# Varying a minibinder against Ras-like protein family member 10B

The target is Ras-like protein family member 10B from Thoracicalcarea: MEVIRVVVIGAPQVGKSTLVKQFVQSAAPGRPACSLSDGCPRHTYFPAVLLNSRLFAFRLHDVSGVRRFPAGADQEWSQCRALGLRSAAAYLLVFDLTCADSFRYIRAIREQMLESRDMQRVPVIVVGNKRDRVAARDTRDCRDFSATVRKQWKWPYVECSAKFNYRVLQVFRELTMALDALRQEELAPATETSAAAARSAADGGLCGHCAIQ

The starting binder has 75 residues: MSSAERLRQRIRRTLEELGRALAADPEGGPSDEELDQWIASLARIFGVRDERVRRAMKELMRELIAKYQRELAAQ

Modelled complex:
């Protein structure tokens, strides 16, 4: 078992902090998710998740004010005081389904990440938040976002409503599945076995409620 | 072995694994808040509702982290 550093990035007002607090509260009920004000520049959370009888322990960094993904240590220091933005083991990129500018923001972050480091073994989960605010007549943009992320970027994609705790656990289930798949590839020489295990975990035969809730 | 003994062993093994991971952290050991969050998550996973048991888990975690930090320093 290892402690996994995860960085959560998104434009202002996308509900990033609400998403993180909902997950942490589900993983550790009876504790305030954060006692700090919304003006706090750094929120770090320490949830744990059980997947396939394995414990995944996170250091989850909800970082405010990320303008650009840092290209080097100087930029990382000036933005985040050397919080390890460039060296996270995984990322959540969060946008607002009702705000196309917030999707353009995470697209730019993705481009900068790919220019700044090797992302081959670094899971990224893309999260479209505020699903509850999408009008029935406006689903075309959601399909376009989904197609871009799943087909072009080839990254996992989840739509959720953090405000109503809808599919929030699925975001973190996707994260743990991606991390578990990478670990199985490191340990096993046969990729067919690893692919079968990943498909079984994704089939809904896993009770996310038992492992996360 | 009883069901209760199996649960206690699983909890202890989990605390040992997490303690090793936290002891290896180059930023030093976890803060008290960090430990509280870990214990709350583990208590939920294992169905531990008794506050005395949760406090004992936290104290054991502190001891394990200190032990493993000493072991790493001896390397």
């Amino acid at each position: 078992m290892e402690v996994i550093r995860v960085v959560v990035i998104g434009a202002p007002q996308v509900g990033k902090s609400t998403l993180v607090k909902q997950f942490v509260q589900s993983a550790a009920p009876g504790r305030p998710a954060c006692s700090l004000s919304d003006g706090c520049p750094r929120h770090t959370y320490f949830p744990a998740v059980l997947l396939n009888s394995r414990l995944f322990a996170f250091r989850l960094h909800d970082v405010s004010g990320v303008r650009r993904f840092p290209a080097g240590a100087d930029q990382e220091w000036s933005q985040c005081r050397a919080l390890g933005l460039r060296s996270a083991a995984a990322y959540l990129l969060v946008f607002d389904l009702t705000c196309a500018d917030s999707f353009r923001y995470i697209r730019a972050i993705r481009e900068q990440m790919l220019e700044s480091r090797d992302m081959q073994r670094v899971p990224v989960i893309v999260v479209g938040n505020k699903r509850d605010r999408v009008a029935a007549r406006d689903t075309r943009d959601c399909r376009d976002f989904s197609a871009t992320v799943r087909k072009q970027w080839k990254w996992p994609y989840v739509e959720c409503s953090a405000k109503f705790n809808y599919r929030v656990l699925q975001v973190f289930r996707e994260l743990t599945m991606a991390l578990d798949a990478l670990r199985q590839e490191e340990l096993a020489p046969a990729t067919e076995t690893s692919a079968a295990a990943a498909r079984s975990a994704a089939d809904g035969g896993l009770c996310g409620h038992c492992a996360i809730q | 072995m009883s069901s209760a003994e199996r649960l206690r062993q699983r909890i202890r093994r989990t605390l040992e694994e997490l303690g090793r991971a936290l002891a290896a952290d180059p930023e030093g050991g976890p803060s008290d808040e960090e430990l509280d969050q870990w214990i709350a998550s583990l208590a939920r996973i294992f169905g531990v509702r008794d506050e005395r048991v949760r406090r004992a888990m936290k104290e054991l975690m502190r001891e394990l982290i200190a032990k493993y930090q000493r072991e790493l320093a001896a390397q």

The site combines target strands, carrying nonpolar V3, A48, L50, L55 and A57 and positively charged R59, with loop residues such as M1 and F46. Binder helix 1 lies against the target's N-terminus, the following loop reaches target R59, and helix 2 crosses target F46 and A48.

All structures and effects described here are predictions from a structural model, plausible but untested by experiment. Each design is made from, and compared with, the best so far, called the incumbent.

## 1. L22->F + D25->P

Predicted affinity decreases. In the incumbent, binder L22 in helix 1 touches target V3, and binder D25 in the loop forms a salt bridge with target R59. The new design has no reliable pose, so added bulk, lost charge and a stiffer loop all remain possible causes.

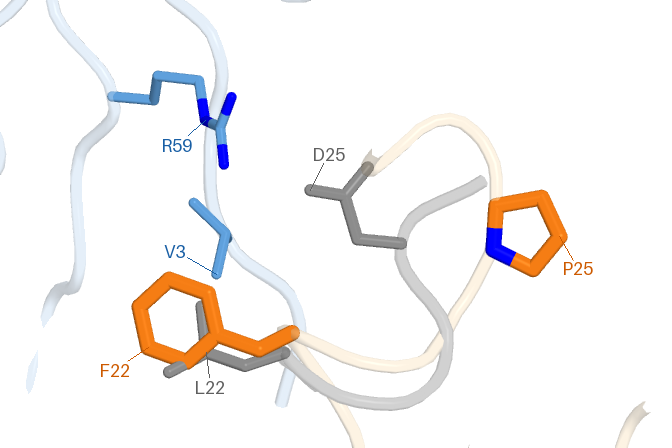
L22->F + D25->P near target V3 and R59, with old side chains gray, new ones orange and target residues blue. The close-ups each come from a single predicted structure, whose polar contacts are dashed; the discussion ignores those that don't recur across predictions.

## 2. E17->Y

This replacement lowers predicted affinity. Binder E17, in helix 1, rests against target M1. A rigid ring may suit that spot less than flexible glutamate does, but the modelled complex is too uncertain to tell.

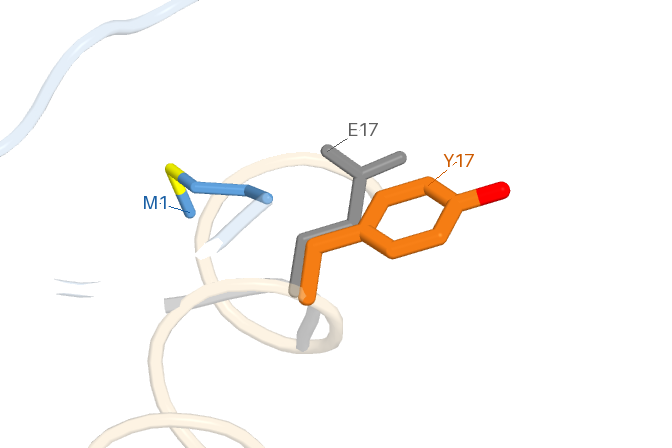
E17->Y laid onto the earlier pose, beside target M1.

## 3. L22->Y

Predicted affinity falls. Leucine's contact with target V3 gives way to an uncertain binding arrangement. Both aromatic residues tried at binder position 22 accompany losses, suggesting limited room for a ring.

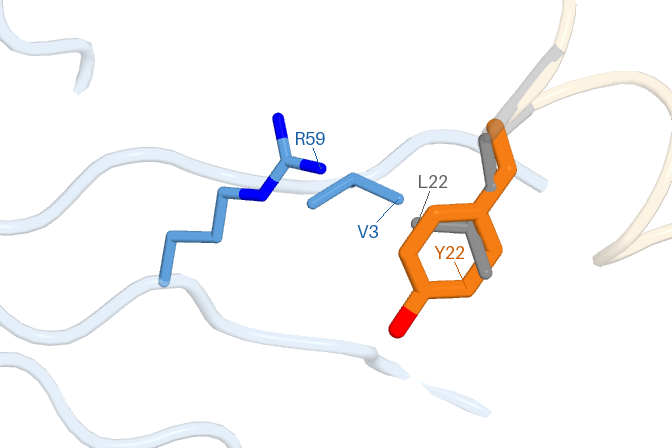
L22->Y laid onto the earlier pose, with target V3 and R59.

## 4. W38->L

Predicted affinity increases sharply, and this design becomes the incumbent. The tryptophan in helix 2 spreads across target V3, F46, P47, A48, A57 and F58. Leucine touches only F46 and A48, but its backbone hydrogen-bonds to that of F46.

Elsewhere, binder E17 and E27 gain hydrogen bonds to the target's M1 backbone and H61, respectively, and binder L22 reaches target F46. The smaller side chain probably lets the whole binder settle better, so a residue with many contacts can still be an obstacle.

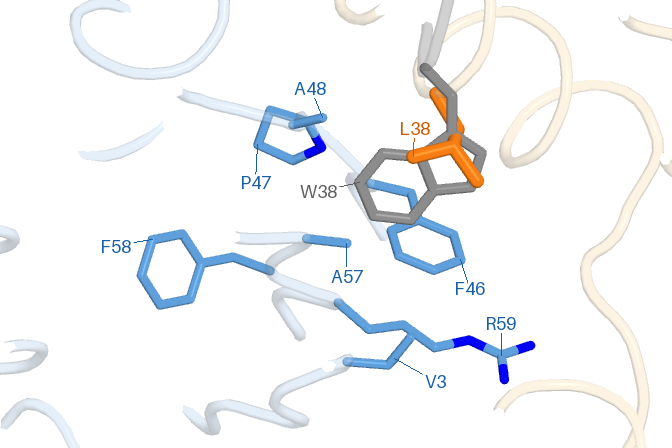
W38->L among target V3, F46, P47, A48 and A57 to R59.

## 5. E34->Y + R54->W

The pair brings a large decrease in predicted affinity. In helix 2, tyrosine keeps glutamate's contacts with target T44 and F46 but loses the salt bridge to target R59. Binder position 54 in helix 3, previously without a steady partner, now meets target R31. The hydrogen bonds from binder E27 and L38 also disappear. Losing the charge pair may matter, though neither replacement is tested alone.

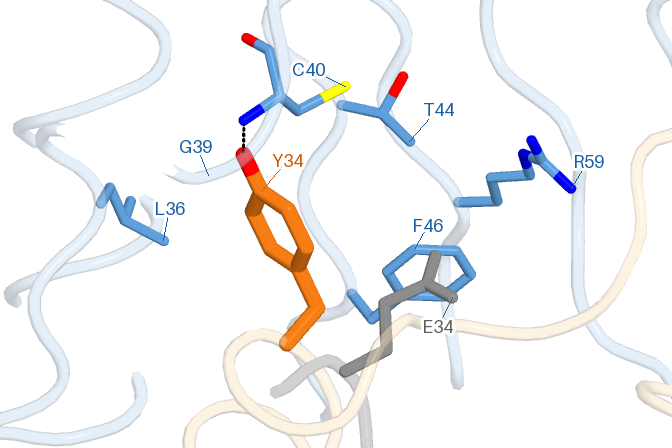
E34->Y with target residues including T44, F46 and R59.

## 6. E27->N

Predicted affinity is about unchanged, and the incumbent stays. Binder E27 in the loop touches target R5, pairs with R59 and hydrogen-bonds to H61, whereas asparagine only grazes the area. These polar contacts may be worth little overall because water competes for them.

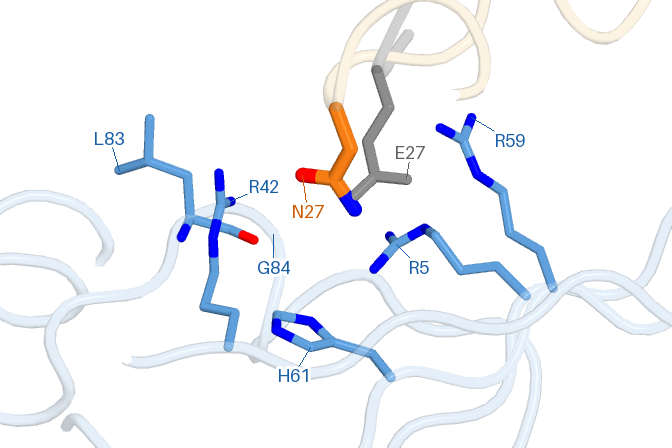
E27->N near target R5, R59, H61, L83 and G84.

## 7. A21->I + E34->K

Predicted affinity drops steeply. In the incumbent, binder A21 sits against target V3 and binder E34 pairs with target R59; the new design cannot be placed with confidence. Lysine could repel the arginine, isoleucine could crowd the valine, or both.

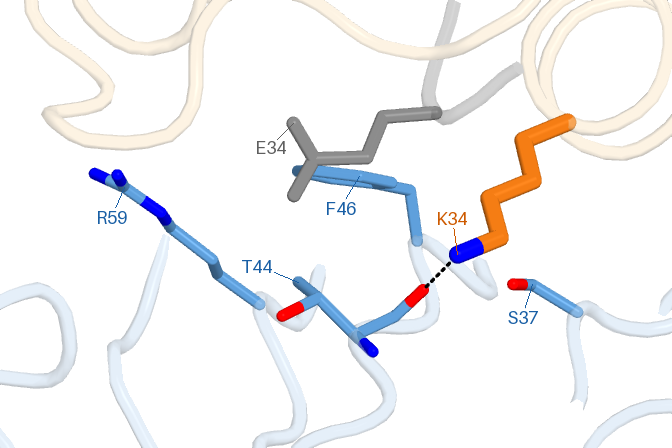
E34->K with target S37, T44, F46 and R59.

## 8. I45->W

A large loss of predicted affinity follows. Binder I45, in helix 2, covers target A48, V49 and L55, and no dependable pose emerges with tryptophan. This nonpolar patch probably cannot accommodate so broad a ring.

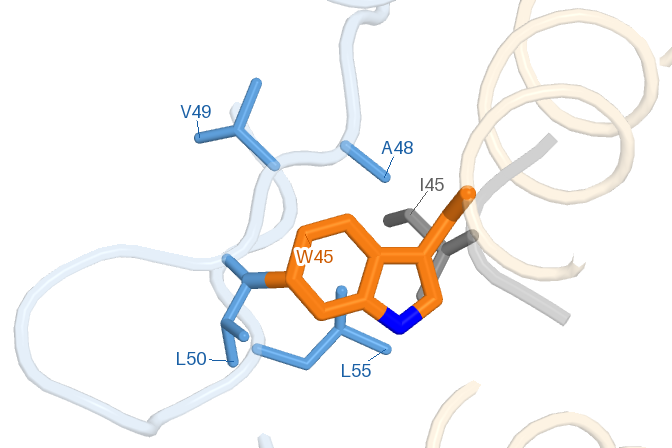
I45->W beside target A48, V49, L50 and L55.

## 9. A21->Y

Predicted affinity decreases greatly. Tyrosine still touches target V3, but binder L22 no longer does, binder E17 loses its hydrogen bond to target M1, and binder E27 its salt bridge to target R59. The ring may push helix 1 out of position, at a cost that new contacts from helix 2 do not repay.

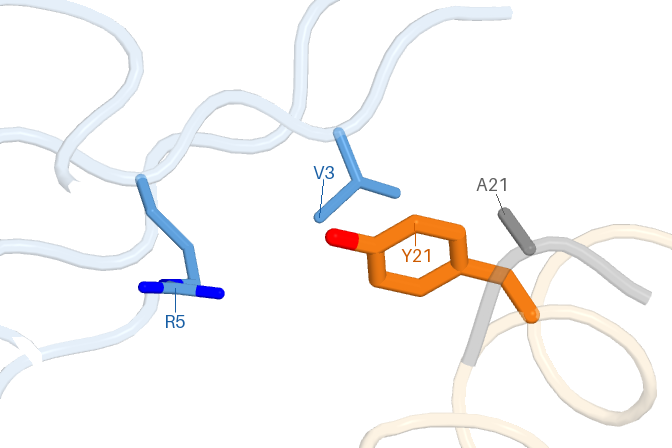
A21->Y next to target V3 and R5.

## 10. Q37->V

Predicted affinity increases, and V37 joins L38 in the incumbent. The glutamine in helix 2 touches target Y45 and hydrogen-bonds to the F46 backbone. Valine instead nestles against target V24, F46 and P47. This nonpolar contact seems to outweigh the loss of both that bond and binder E27's salt bridge to target R59.

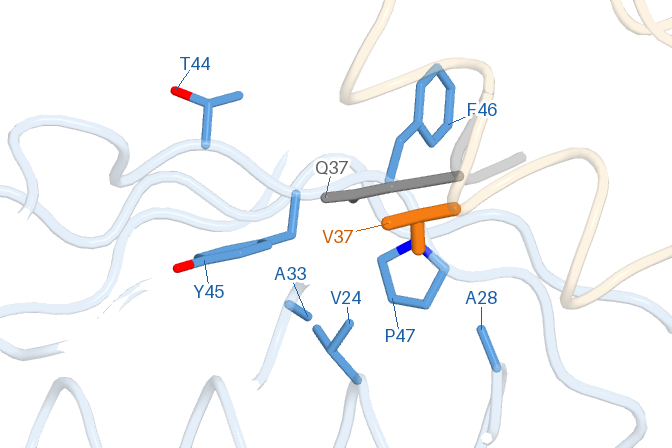
Q37->V with target residues including V24, Y45, F46 and P47.

## 11. L38->W

Restoring tryptophan sharply reduces predicted affinity. Leucine supplies a close contact and a backbone hydrogen bond with target F46, while tryptophan leaves the pose unresolved. Together with design 4, this suggests that tryptophan is too large here.

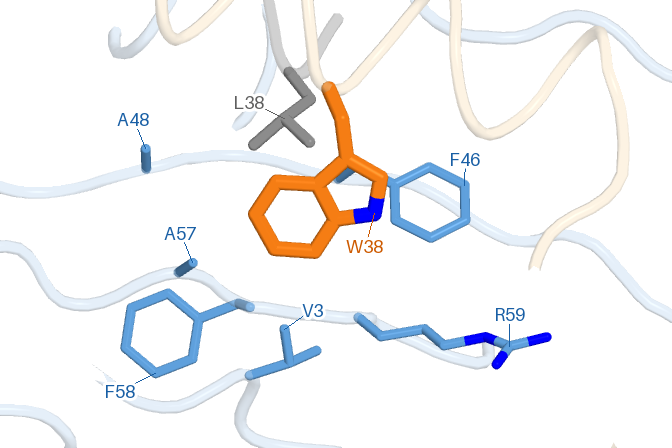
L38->W among target V3, F46, A48 and A57 to R59.

## 12. S41->T

Predicted affinity falls by a wide margin. Binder S41, in helix 2, fits against target A27, P47 and A48 and hydrogen-bonds to the A48 backbone. With threonine the binder adopts another pose, placing this residue at target F164 and N165. The original niche may lack space for even one extra methyl group.

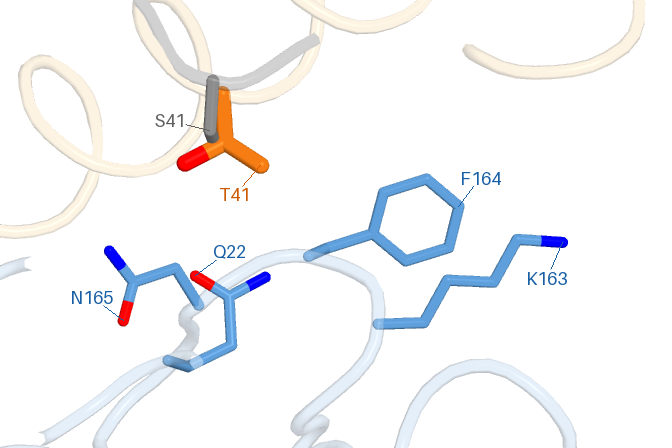
S41->T with the old binder laid onto the new pose, near target Q22, K163, F164 and N165.

## 13. L18->F + L42->F

Together these decrease predicted affinity. In helix 1, binder position 18 extends its reach from target M1 to V3, L55 and A57 as well. In helix 2, position 42 keeps target A48 and L55. The contacts do not explain the loss.

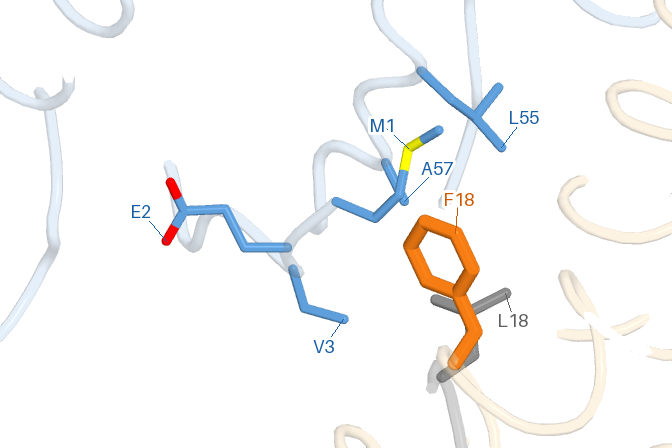
L18->F with target M1, E2, V3, L55 and A57.

## 14. R44->H

Predicted affinity holds about level, so R44 stays. Both side chains lean from helix 2 onto target P29, a contact that apparently does not need arginine's length or charge.

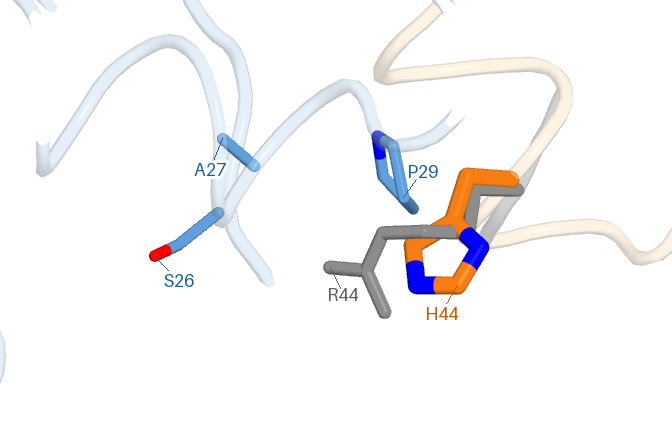
R44->H beside target S26, A27 and P29.

## 15. L38->R + L42->F

The result is a steep decrease in predicted affinity. Binder R38 still touches target F46 and hydrogen-bonds to the F58 backbone, but it loses the backbone bond to F46 and brings positive charge close to target R59. Binder F42 retains target L55 but not A48. Repulsion is a plausible cause, although F42 also appears in design 13 and may contribute.

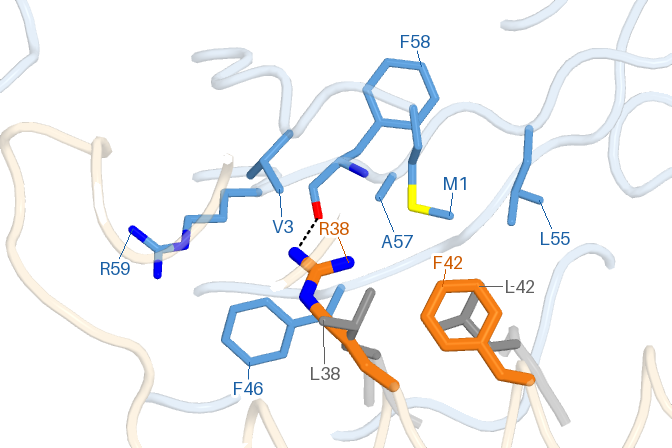
L38->R + L42->F with target residues including F46, L55, F58 and R59.

## 16. L22->I + V37->E

Predicted affinity increases, and both replacements enter the incumbent. Isoleucine keeps leucine's contact with target F46. Glutamate retains target V24, reaches R31 and Y45, forms a salt bridge with R42 and hydrogen-bonds to the F46 backbone. It thus combines features of the earlier glutamine and valine with a complementary charge. That may explain the gain, but the share due to binder I22 is unknown.

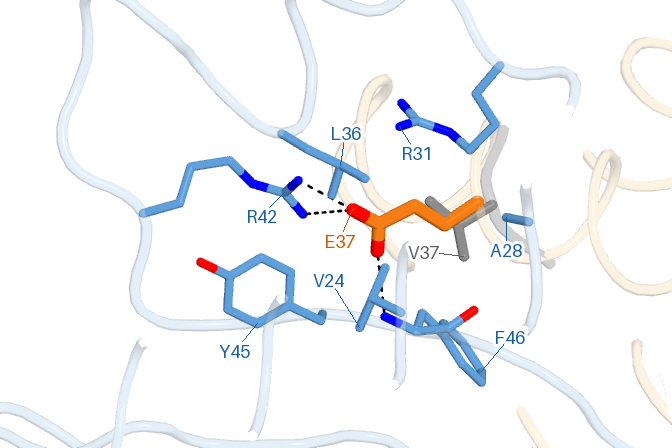
V37->E with target residues including V24, R31, R42, Y45 and F46.

## 17. D25->Q + R44->I

Predicted affinity is essentially the same, and the incumbent stands. Binder position 25 trades salt bridges with target R5 and R59 for hydrogen bonds to R59 and the V3 backbone, while touching V3 and R5. Binder I44 meets target P29 as arginine does. The exchanges may roughly balance.

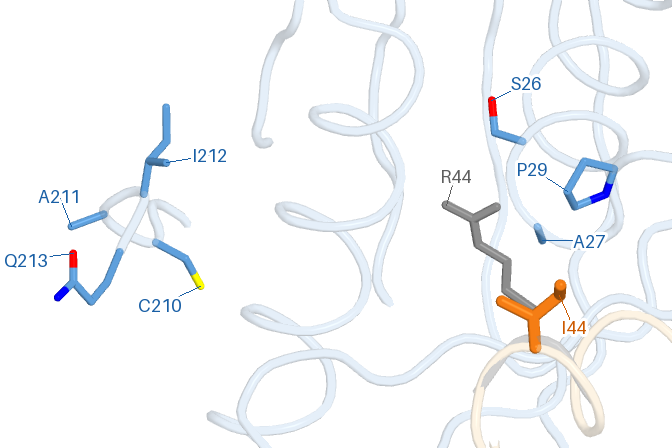
R44->I with target residues including S26, A27 and P29.

## The best design and what the target favors

Design 16 is the best overall, with far higher predicted affinity than the start, from which it differs by L22->I + Q37->E + W38->L.

Its sequence is: MSSAERLRQRIRRTLEELGRAIAADPEGGPSDEELDELIASLARIFGVRDERVRRAMKELMRELIAKYQRELAAQ

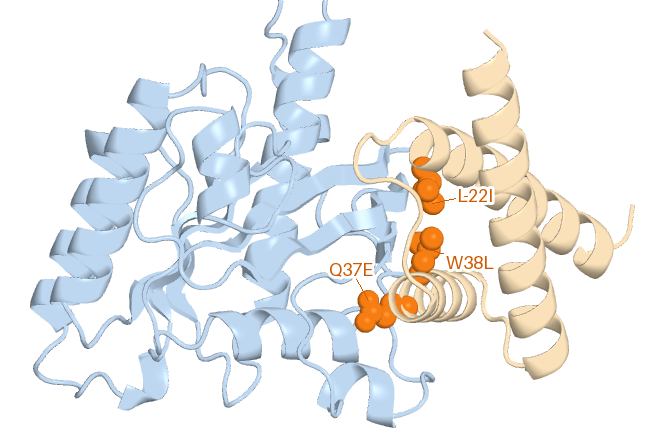
The whole final complex, with the target pale blue, the binder pale orange and side chains that differ from the start as orange spheres.

The predictions favor a binder whose helix 2 lies close along target F46 to L50. The clearest preferences are leucine at binder position 38, serine at 41 for bonding to the target's A48 backbone, and isoleucine at 45 on the nonpolar strands. In helix 1, they favor small alanine at 21 and an aliphatic residue at 22.

Around this core, acidic side chains complement the target's arginines: binder E34 pairs with target R59 and binder E37 with target R42, though the evidence for both comes from paired replacements. Valine also beats glutamine at 37, while binder positions 25, 27 and 44 tolerate the changes tried.

The predictions argue against tryptophan at binder position 38 or 45, tyrosine at 17, 21 or 22, and threonine at 41. Less certainly, they disfavor phenylalanine at 18 and 42, and positive charge at 34 or 38, where it would face target R59.